# Editing an antibody Fv against RQC P-site tRNA stabilizing factor

The target is RQC P-site tRNA stabilizing factor from Desulfurellales.

Target sequence: MRLDQFLKETRIIKRRTLAKQMCDEGFVLINSKKAKASYEVKIGDIIDIYFKQKKIKYRIESIPQKGTRKNEASEYYTLLGEEYYE

Starting Fv, with heavy (HC) and light (LC) chains each numbered sequentially: VH: QVQLVESGGGVVRPGRSLRLSCAASGFTFSKYSMNWVRQAPGKGLEWVAYISKRSKRIYYRDSVKGRFTISRDDSKNTLYLQMNSLRTEDTAVYYCARNGHEKYRGSTIDTGMDVWGLGTTVTVSS VL: DIVMTQSPLSLSVTPGEPASISCRSSQSLNFSEDVAMLDWYLQKPGHSPQLLIYLVSNRASGVPDRFSGSGSGTEYTLKISRVEAEDVGVYYCMQSDFVPPTFGQGTKLEIK

The two are predicted to dock like this:
Amino acid sequence: MRLDQFLKETRIIKRRTLAKQMCDEGFVLINSKKAKASYEVKIGDIIDIYFKQKKIKYRIESIPQKGTRKNEASEYYTLLGEEYYE
Amino acid sequence: QVQLVESGGGVVRPGRSLRLSCAASGFTFSKYSMNWVRQAPGKGLEWVAYISKRSKRIYYRDSVKGRFTISRDDSKNTLYLQMNSLRTEDTAVYYCARNGHEKYRGSTIDTGMDVWGLGTTVTVSS
Amino acid sequence: DIVMTQSPLSLSVTPGEPASISCRSSQSLNFSEDVAMLDWYLQKPGHSPQLLIYLVSNRASGVPDRFSGSGSGTEYTLKISRVEAEDVGVYYCMQSDFVPPTFGQGTKLEIK
Repeated sequence: MRLDQFLKETRIIKRRTLAKQMCDEGFVLINSKKAKASYEVKIGDIIDIYFKQKKIKYRIESIPQKGTRKNEASEYYTLLGEEYYE
Repeated sequence: QVQLVESGGGVVRPGRSLRLSCAASGFTFSKYSMNWVRQAPGKGLEWVAYISKRSKRIYYRDSVKGRFTISRDDSKNTLYLQMNSLRTEDTAVYYCARNGHEKYRGSTIDTGMDVWGLGTTVTVSS
Repeated sequence: DIVMTQSPLSLSVTPGEPASISCRSSQSLNFSEDVAMLDWYLQKPGHSPQLLIYLVSNRASGVPDRFSGSGSGTEYTLKISRVEAEDVGVYYCMQSDFVPPTFGQGTKLEIK
């Protein structure tokens, strides 16, 4: 599954176009490296998302099925932490 | 007594440059994040640029990236906006605005823009 | 960019009556139990904007307690329990969780 689609399907970012924009602008990292929206996500990947004054870190636990909604967004990832910038 | 005063606005042709200044007084300027916000005639508010304390983080709206540069001189209590390659759509009143800050979950975070200047007018027309 | 959509765009209120302005974001502003960076501003005719509410529900210094803010996720509301003549102007919500920070389009409040 593409990174932008994973962010949308899990409701971390509601719209796929916003998820793609954030990846393109360098606000999304996979395993501490800037990631393209087209990156193929894997179980165990670490996502860092940079917001205006904080970052949030997630670990991918499972990958949602396309076109089928399973519903509990939190089943697909674990929130590892969040940190406000200095 | 807390005050922000913008200056440097004017009338220029497209492609020219202007430098806006914002003089701060009545507070410790170096402890606050700062913004430029603009308002085109008869239109709503539009955020332009942000600079954090110690200039560690700087953000721009996409339409001004590469043309505008926000900076601050804490020794002079002054915020700046260098505006290059001006376009007619940059025509607006430009406000300088200070973020408040509070402790939240053990960190100091920016809050809303609690002090605003009166604005300085930039008109870009041919 | 996050789109902030205000409703209504204009309202006319009898003095002493309540008013309510909503603001909807194109993206949830809550990611955990953190408070959203959602502000409300008032611009009175001929004046600079002034902060009314920050962090969804905190009144700025000097703002009367007849102003209150609430909401979460994508839905936020500013309420004025009893509108006064001095409350006329344009009200803006703004999110600053995402870069760039974005304002709503404004709600003009007038007295009937």

Every structure and outcome here is computed, and none is measured in an assay.

## HC R54→K + HC S107→M + LC Q27→E

HC R54 grazes target E86, and HC S107 rests on target Y84. LC Q27 lies against target I13, K14 and L18 and hydrogen-bonds to that loop's backbone. This mutant may well bind as tightly as the starting design, the prediction suggests, so the start remains the incumbent.

HC K54 finds no lasting partner, HC M107 reaches target E86, and LC E27 trades a backbone bond at target I12 for one at R15. These exchanges may be minor, or may cancel.

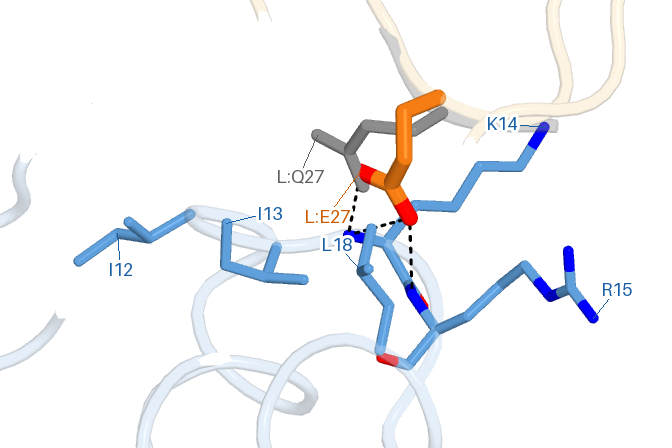
LC Q27→E, with the old side chain gray, the new one orange, and target I12, I13, K14, R15 and L18 blue. Here and below, any dashes link polar atoms that lie close in one sampled model; the text counts only contacts that most of the models share.

## HC R105→H + LC S96→F + LC D97→N

HC R105 forms a salt bridge with target E82. In CDR-L3, S96 brushes target K52, while D97 pairs with it backbone to backbone. According to the prediction, these edits make the binder far worse at holding the target.

HC H105 has no stable contact, LC F96 adds little, and LC N97 keeps the backbone bond. A shorter, mostly neutral histidine cannot reproduce the salt bridge, which plausibly contributes.

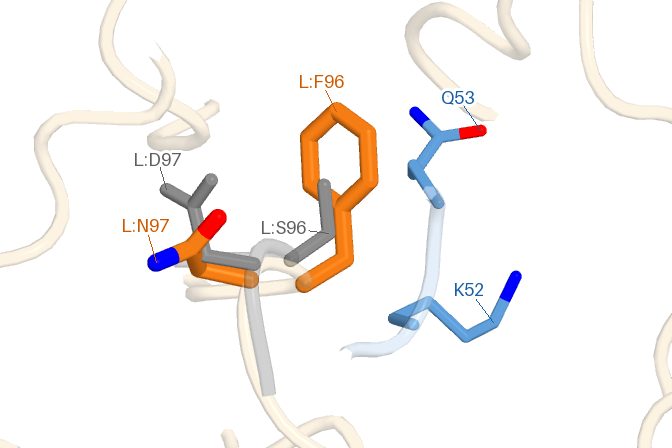
LC D97→N and LC S96→F beside target K52 and Q53.

## HC R57→Q + HC D110→S + LC D97→P

HC R57 lies on target Y85 and bonds to the backbone of E86. The backbones of HC D110 and LC D97 bond to target Q53 and K52, respectively. When these edits enter the incumbent, predicted binding declines sharply.

No reliable pose emerges. Proline restricts the backbone and lacks an amide hydrogen, so it could disrupt the pairing with target K52, but its effect is not isolated.

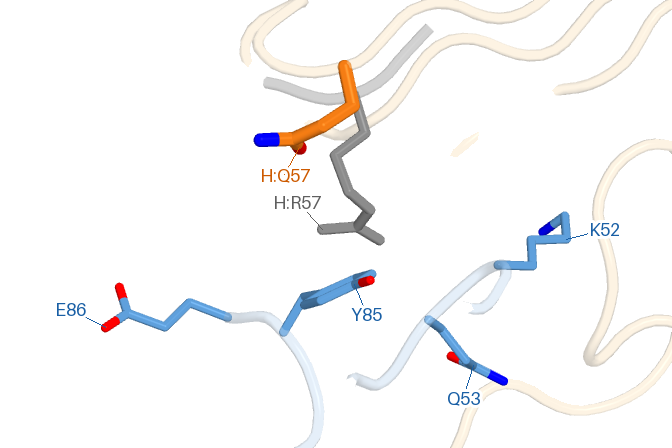
HC R57→Q, laid onto the earlier pose, with target K52, Q53, Y85 and E86.

## LC D34→T

In CDR-L1, D34 forms a salt bridge with target K54 and a hydrogen bond with Y84, but sits near the like-charged E82. Taken alone, the edit is predicted to leave binding about as tight as the incumbent's, and it is not kept.

LC T34 hydrogen-bonds to target K54 and Y84. Losing an attraction and a repulsion together may come out even.

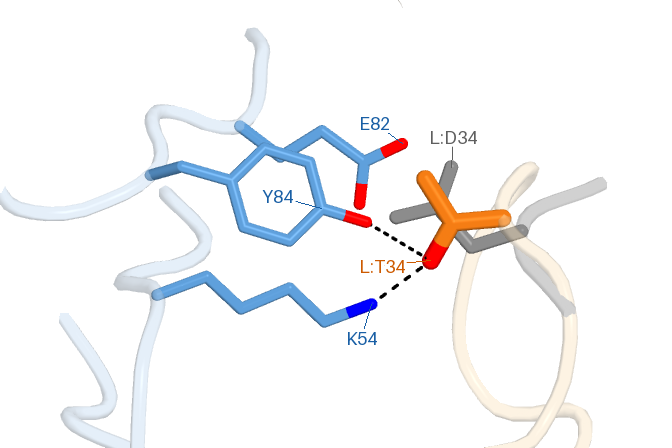
LC D34→T among target K54, E82 and Y84.

## HC Y50→W + HC R54→L + HC R57→N

These CDR-H2 residues meet target K52 (HC Y50), the edge of E86 (HC R54), and Y85 and E86 (HC R57). The prediction makes this mutant worse at holding the target.

HC W50 still touches target K52, but HC Y59 loses its hold there, and HC L54 and N57 lack steady partners. The larger ring may displace its neighbour, while removing the arginines probably weakens attraction to the target's acidic tail.

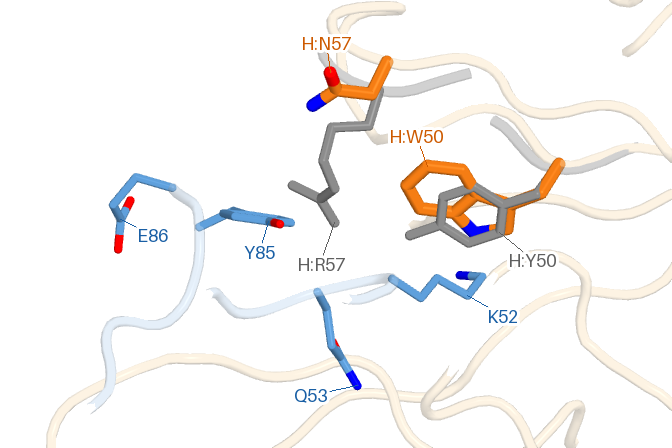
HC R57→N and HC Y50→W with target K52, Q53, Y85 and E86.

## HC S107→M + HC D110→L + LC D97→Y

HC S107 sits against target Y84, while HC D110 and LC D97 use their backbones to bond to target Q53 and K52. With these bulkier residues in the incumbent, computed binding falls steeply.

The pose is too uncertain for contacts to explain the fall. HC M107 appears earlier without net harm, so suspicion leans toward the other edits.

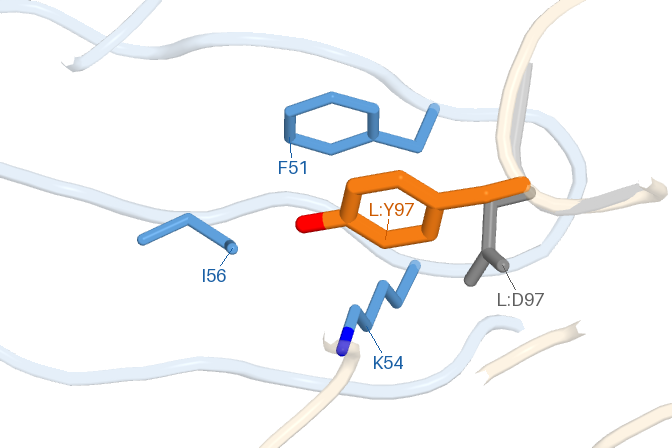
LC D97→Y, superimposed on the earlier pose, with target F51, K54 and I56.

## HC R57→E + LC S96→T + LC P101→T

HC R57 holds target Y85 and E86. LC P101 leans on target K52, which LC S96 only skims. By the prediction, this mutant may well bind far less tightly than the incumbent.

It has no dependable placement on the target. An acid facing the acidic tail is one plausible cause, and a CDR-L3 loosened by losing a proline is another.

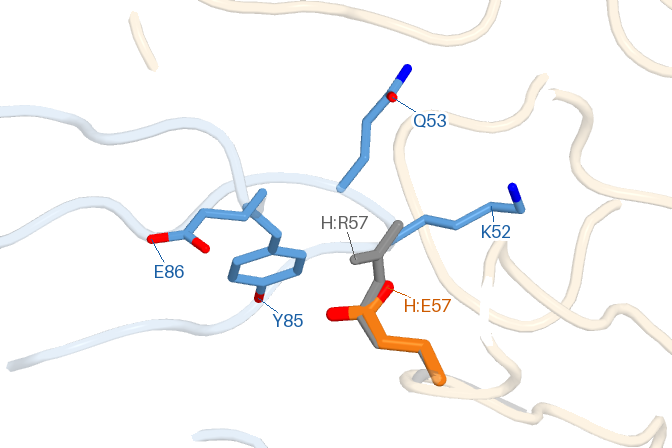
HC R57→E, placed in the earlier pose, with target K52, Q53, Y85 and E86.

## HC S107→K + LC F31→L + LC M37→E

HC S107 touches target Y84. In CDR-L1, F31 covers target F51 and I56, and M37 scarcely reaches target Q53. According to the prediction, the edits make the binder better at holding the target, and this mutant becomes the incumbent.

HC K107 adds a salt bridge to target E86. LC L31 keeps the hydrophobic contacts and bonds through its backbone to target Y58, while LC E37 hydrogen-bonds to target Q53. Any of these new polar links could contribute.

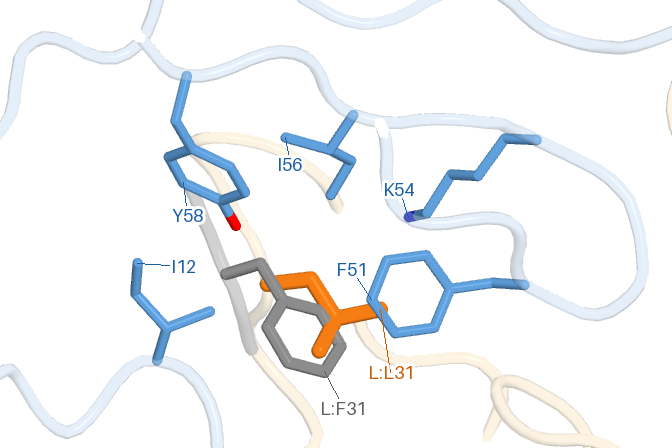
LC F31→L with target I12, F51, K54, I56 and Y58.

## HC K107→R + LC S32→L + LC E37→L

HC K107 engages target Y84 and E86, LC S32 touches target L79 and bonds to E82, and LC E37 bonds to target Q53. When the edits are introduced, modelled binding declines.

The leucines make nonpolar contact but cannot supply side-chain hydrogen bonds. HC R107 retains only target Y84, and HC R105 loses its salt bridge. Extra packing apparently fails to repay the lost polar links.

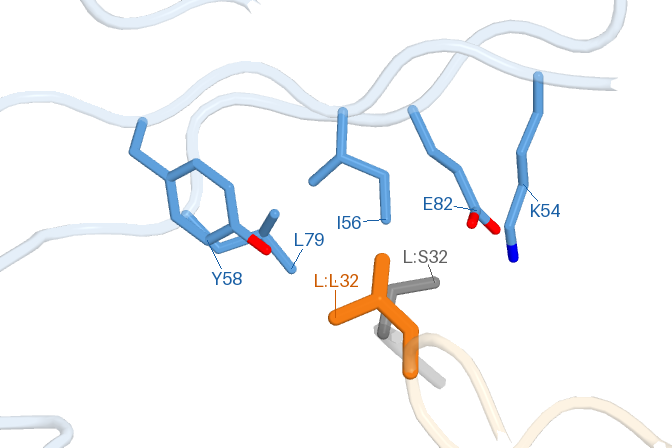
LC S32→L near target K54, I56, Y58, L79 and E82.

## HC Y104→E + LC S32→K + LC E37→K

HC Y104 lies against target Y84, while LC S32 and E37 hydrogen-bond to target E82 and Q53, respectively. Taken as a whole, the mutant is expected to bind much less tightly than the incumbent.

Without a trustworthy pose, the cause stays open. HC E104 would replace an aromatic ring with an acid near the acidic tail, and the lysines may fit poorly near target K54.

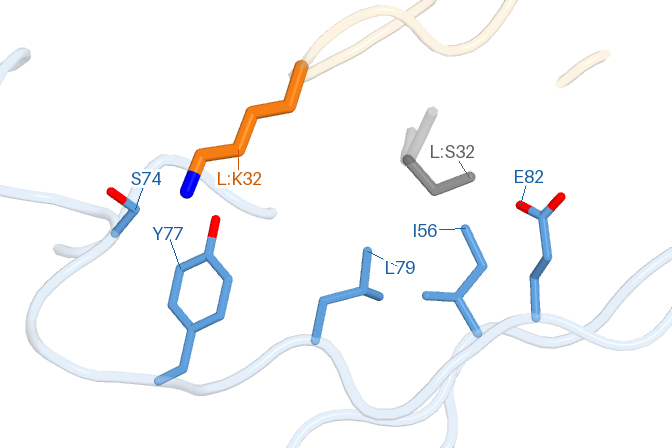
LC S32→K, overlaid on the earlier pose, with target I56, S74, Y77, L79 and E82.

## HC I109→Y

HC I109 is among the CDR-H3 residues gathered around target Y84. According to the prediction, tyrosine here makes the binder worse at holding the target.

HC Y109 still meets target Y84, but the surroundings shift. Salt bridges from HC R105 to target E82 and from LC D97 to target K54 vanish, although HC K107 gains one to target E83. The ring may be too bulky for the space that isoleucine fills.

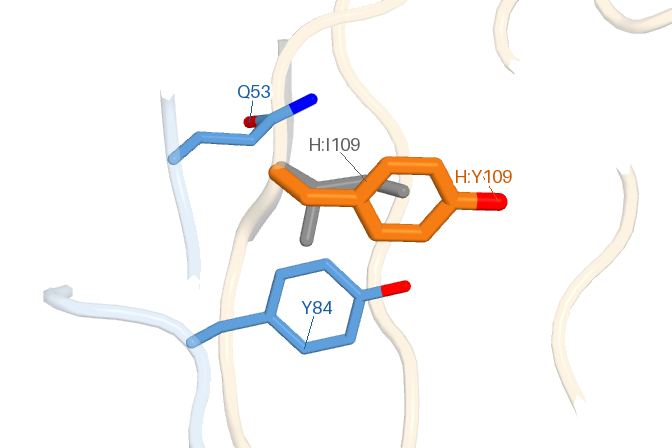
HC I109→Y beside target Q53 and Y84.

## HC Y104→N + LC E37→D + LC V99→L

HC Y104 contacts target Y84, LC E37 both touches and bonds to target Q53, and LC V99 rests on target F27 and K52. Once these edits are made, predicted binding drops below the incumbent's.

HC N104 and LC D37 hydrogen-bond to the same partners but no longer fit closely against them, whereas LC L99 preserves valine's contacts. Reduced packing by the shorter side chains is a reasonable explanation.

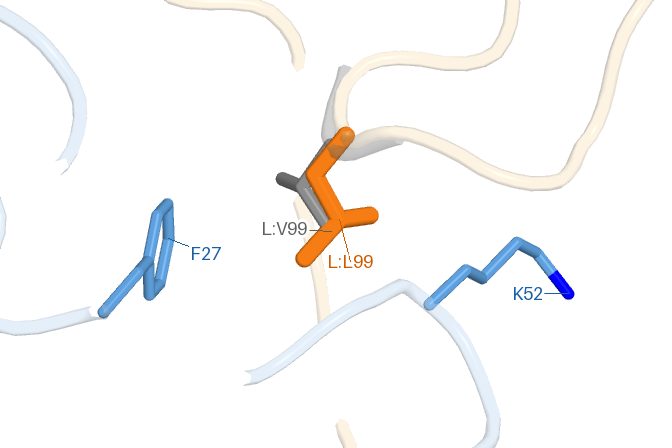
LC V99→L against target F27 and K52.

## LC D97→L

In the incumbent, LC D97 pairs with the backbone of target K52 and also forms a salt bridge with K54. On its own, this edit may well tighten binding, the prediction indicates, and it is carried forward.

LC L97 keeps the backbone bond and settles against target F51. Covering that aromatic ring seems to be worth more than the salt bridge, perhaps because an aspartate pays to shed its water at an interface.

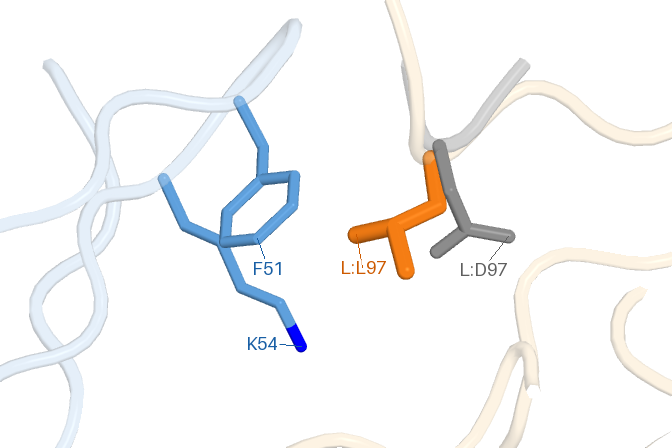
LC D97→L with target F51 and K54.

## LC L31→G + LC F98→V + LC P101→V

LC L31 touches target F51 and bonds to Y58, LC F98 spans target I13, M22 and F51, and LC P101 meets target K52. The calculation leaves this mutant worse than the incumbent at holding the target.

LC G31 makes only glancing contact, LC V98 reaches target F51 alone, and LC V101 stays on target K52. The smaller residues at LC 31 and 98 probably leave the hydrophobic patch underfilled.

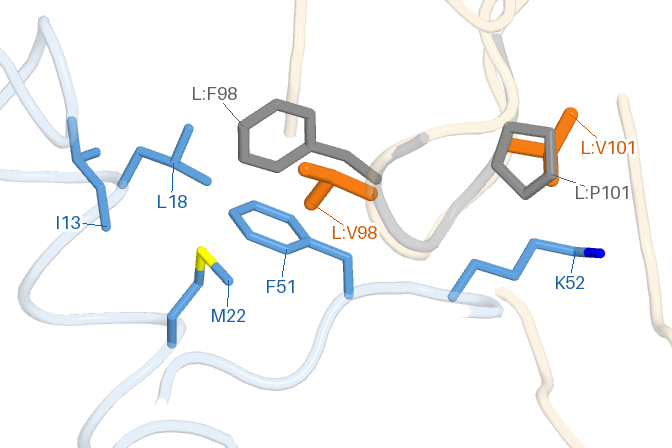
LC F98→V and LC P101→V with target I13, L18, M22, F51 and K52.

## HC K107→Y + LC S32→G + LC E33→K

HC K107 now only grazes target Y84 and E86. LC S32 lies against target I56, L79 and E82, and LC E33 hardly reaches the latter two. When these edits are introduced, predicted binding improves, and the mutant becomes the incumbent.

HC Y107 rests on target E83 and Y84. LC G32 withdraws, LC K33 lies along target L79, and the backbones of LC K33 and D34 bond to target E82. HC R105 trades its salt bridge for a bond to that residue's backbone. Glycine may let the loop reshape, while lysine should suit the acidic surroundings.

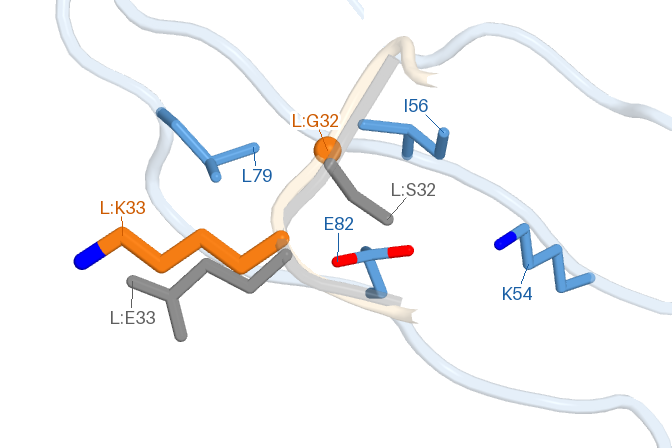
LC S32→G and LC E33→K with target K54, I56, L79 and E82.

## HC Y107→S + LC L31→E + LC E37→Q

HC Y107 covers target E83 and Y84, LC L31 engages target I12, F51 and Y58, and LC E37 bonds to target Q53. As modelled, this mutant may well bind less tightly than the incumbent.

HC S107 only brushes target Y84, and LC E31 retains just target F51, while LC Q37 preserves glutamate's contacts. The lost ring and a charge on the hydrophobic patch are the likelier causes.

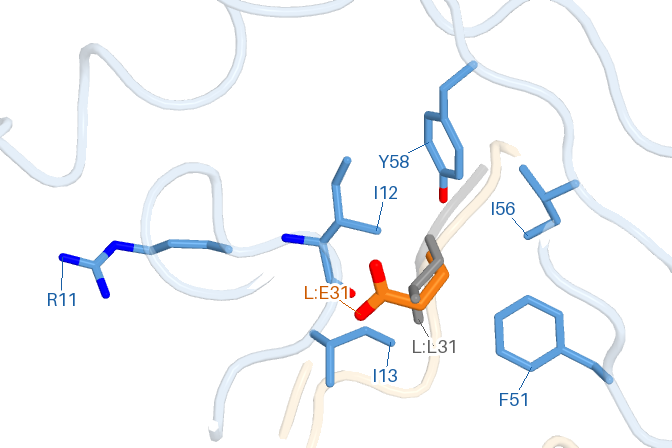
LC L31→E with target R11, I12, I13, F51, I56 and Y58.

## The final design

The best design carries HC S107→Y + LC F31→L + LC S32→G + LC E33→K + LC M37→E + LC D97→L. It is predicted to bind far better than the start, with a confidently modelled interface.

Final sequence: VH: QVQLVESGGGVVRPGRSLRLSCAASGFTFSKYSMNWVRQAPGKGLEWVAYISKRSKRIYYRDSVKGRFTISRDDSKNTLYLQMNSLRTEDTAVYYCARNGHEKYRGYTIDTGMDVWGLGTTVTVSS VL: DIVMTQSPLSLSVTPGEPASISCRSSQSLNLGKDVAELDWYLQKPGHSPQLLIYLVSNRASGVPDRFSGSGSGTEYTLKISRVEAEDVGVYYCMQSLFVPPTFGQGTKLEIK

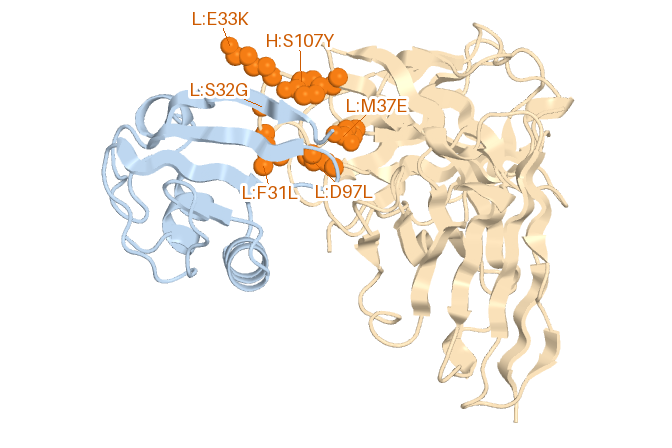
The whole final complex, with the target pale blue, the binder pale orange, and side chains that differ from the start as orange spheres.

## What this target wants from a binder

The predictions favor hydrophobic cover around target F51, supplied by leucines at LC 31 and 97 and phenylalanine at LC 98. Only LC L97 shows its benefit in isolation. Beside this patch, target K52 pairs with the backbone of LC 97 and is enclosed by HC Y50 and Y59 and LC V99 and P101, while target Q53 appears to suit a long hydrogen-bonding partner such as LC E37.

Along the target's acidic tail, the predictions favor tyrosines at HC 104 and 107 and isoleucine at HC 109 around target Y84, flanked by basic residues at HC 54, 57 and 105 and LC 33. Glycine at LC 32 accompanies new backbone bonds to target E82. Individual salt bridges seem expendable when packing or backbone bonds replace them.

The predictions disfavor tyrosine at HC 109. Less certainly, because the evidence comes from combined edits, they also argue against replacing HC R57, Y104 or R105, shrinking or charging the residues over target F51, and placing asparagine, proline or tyrosine at LC 97.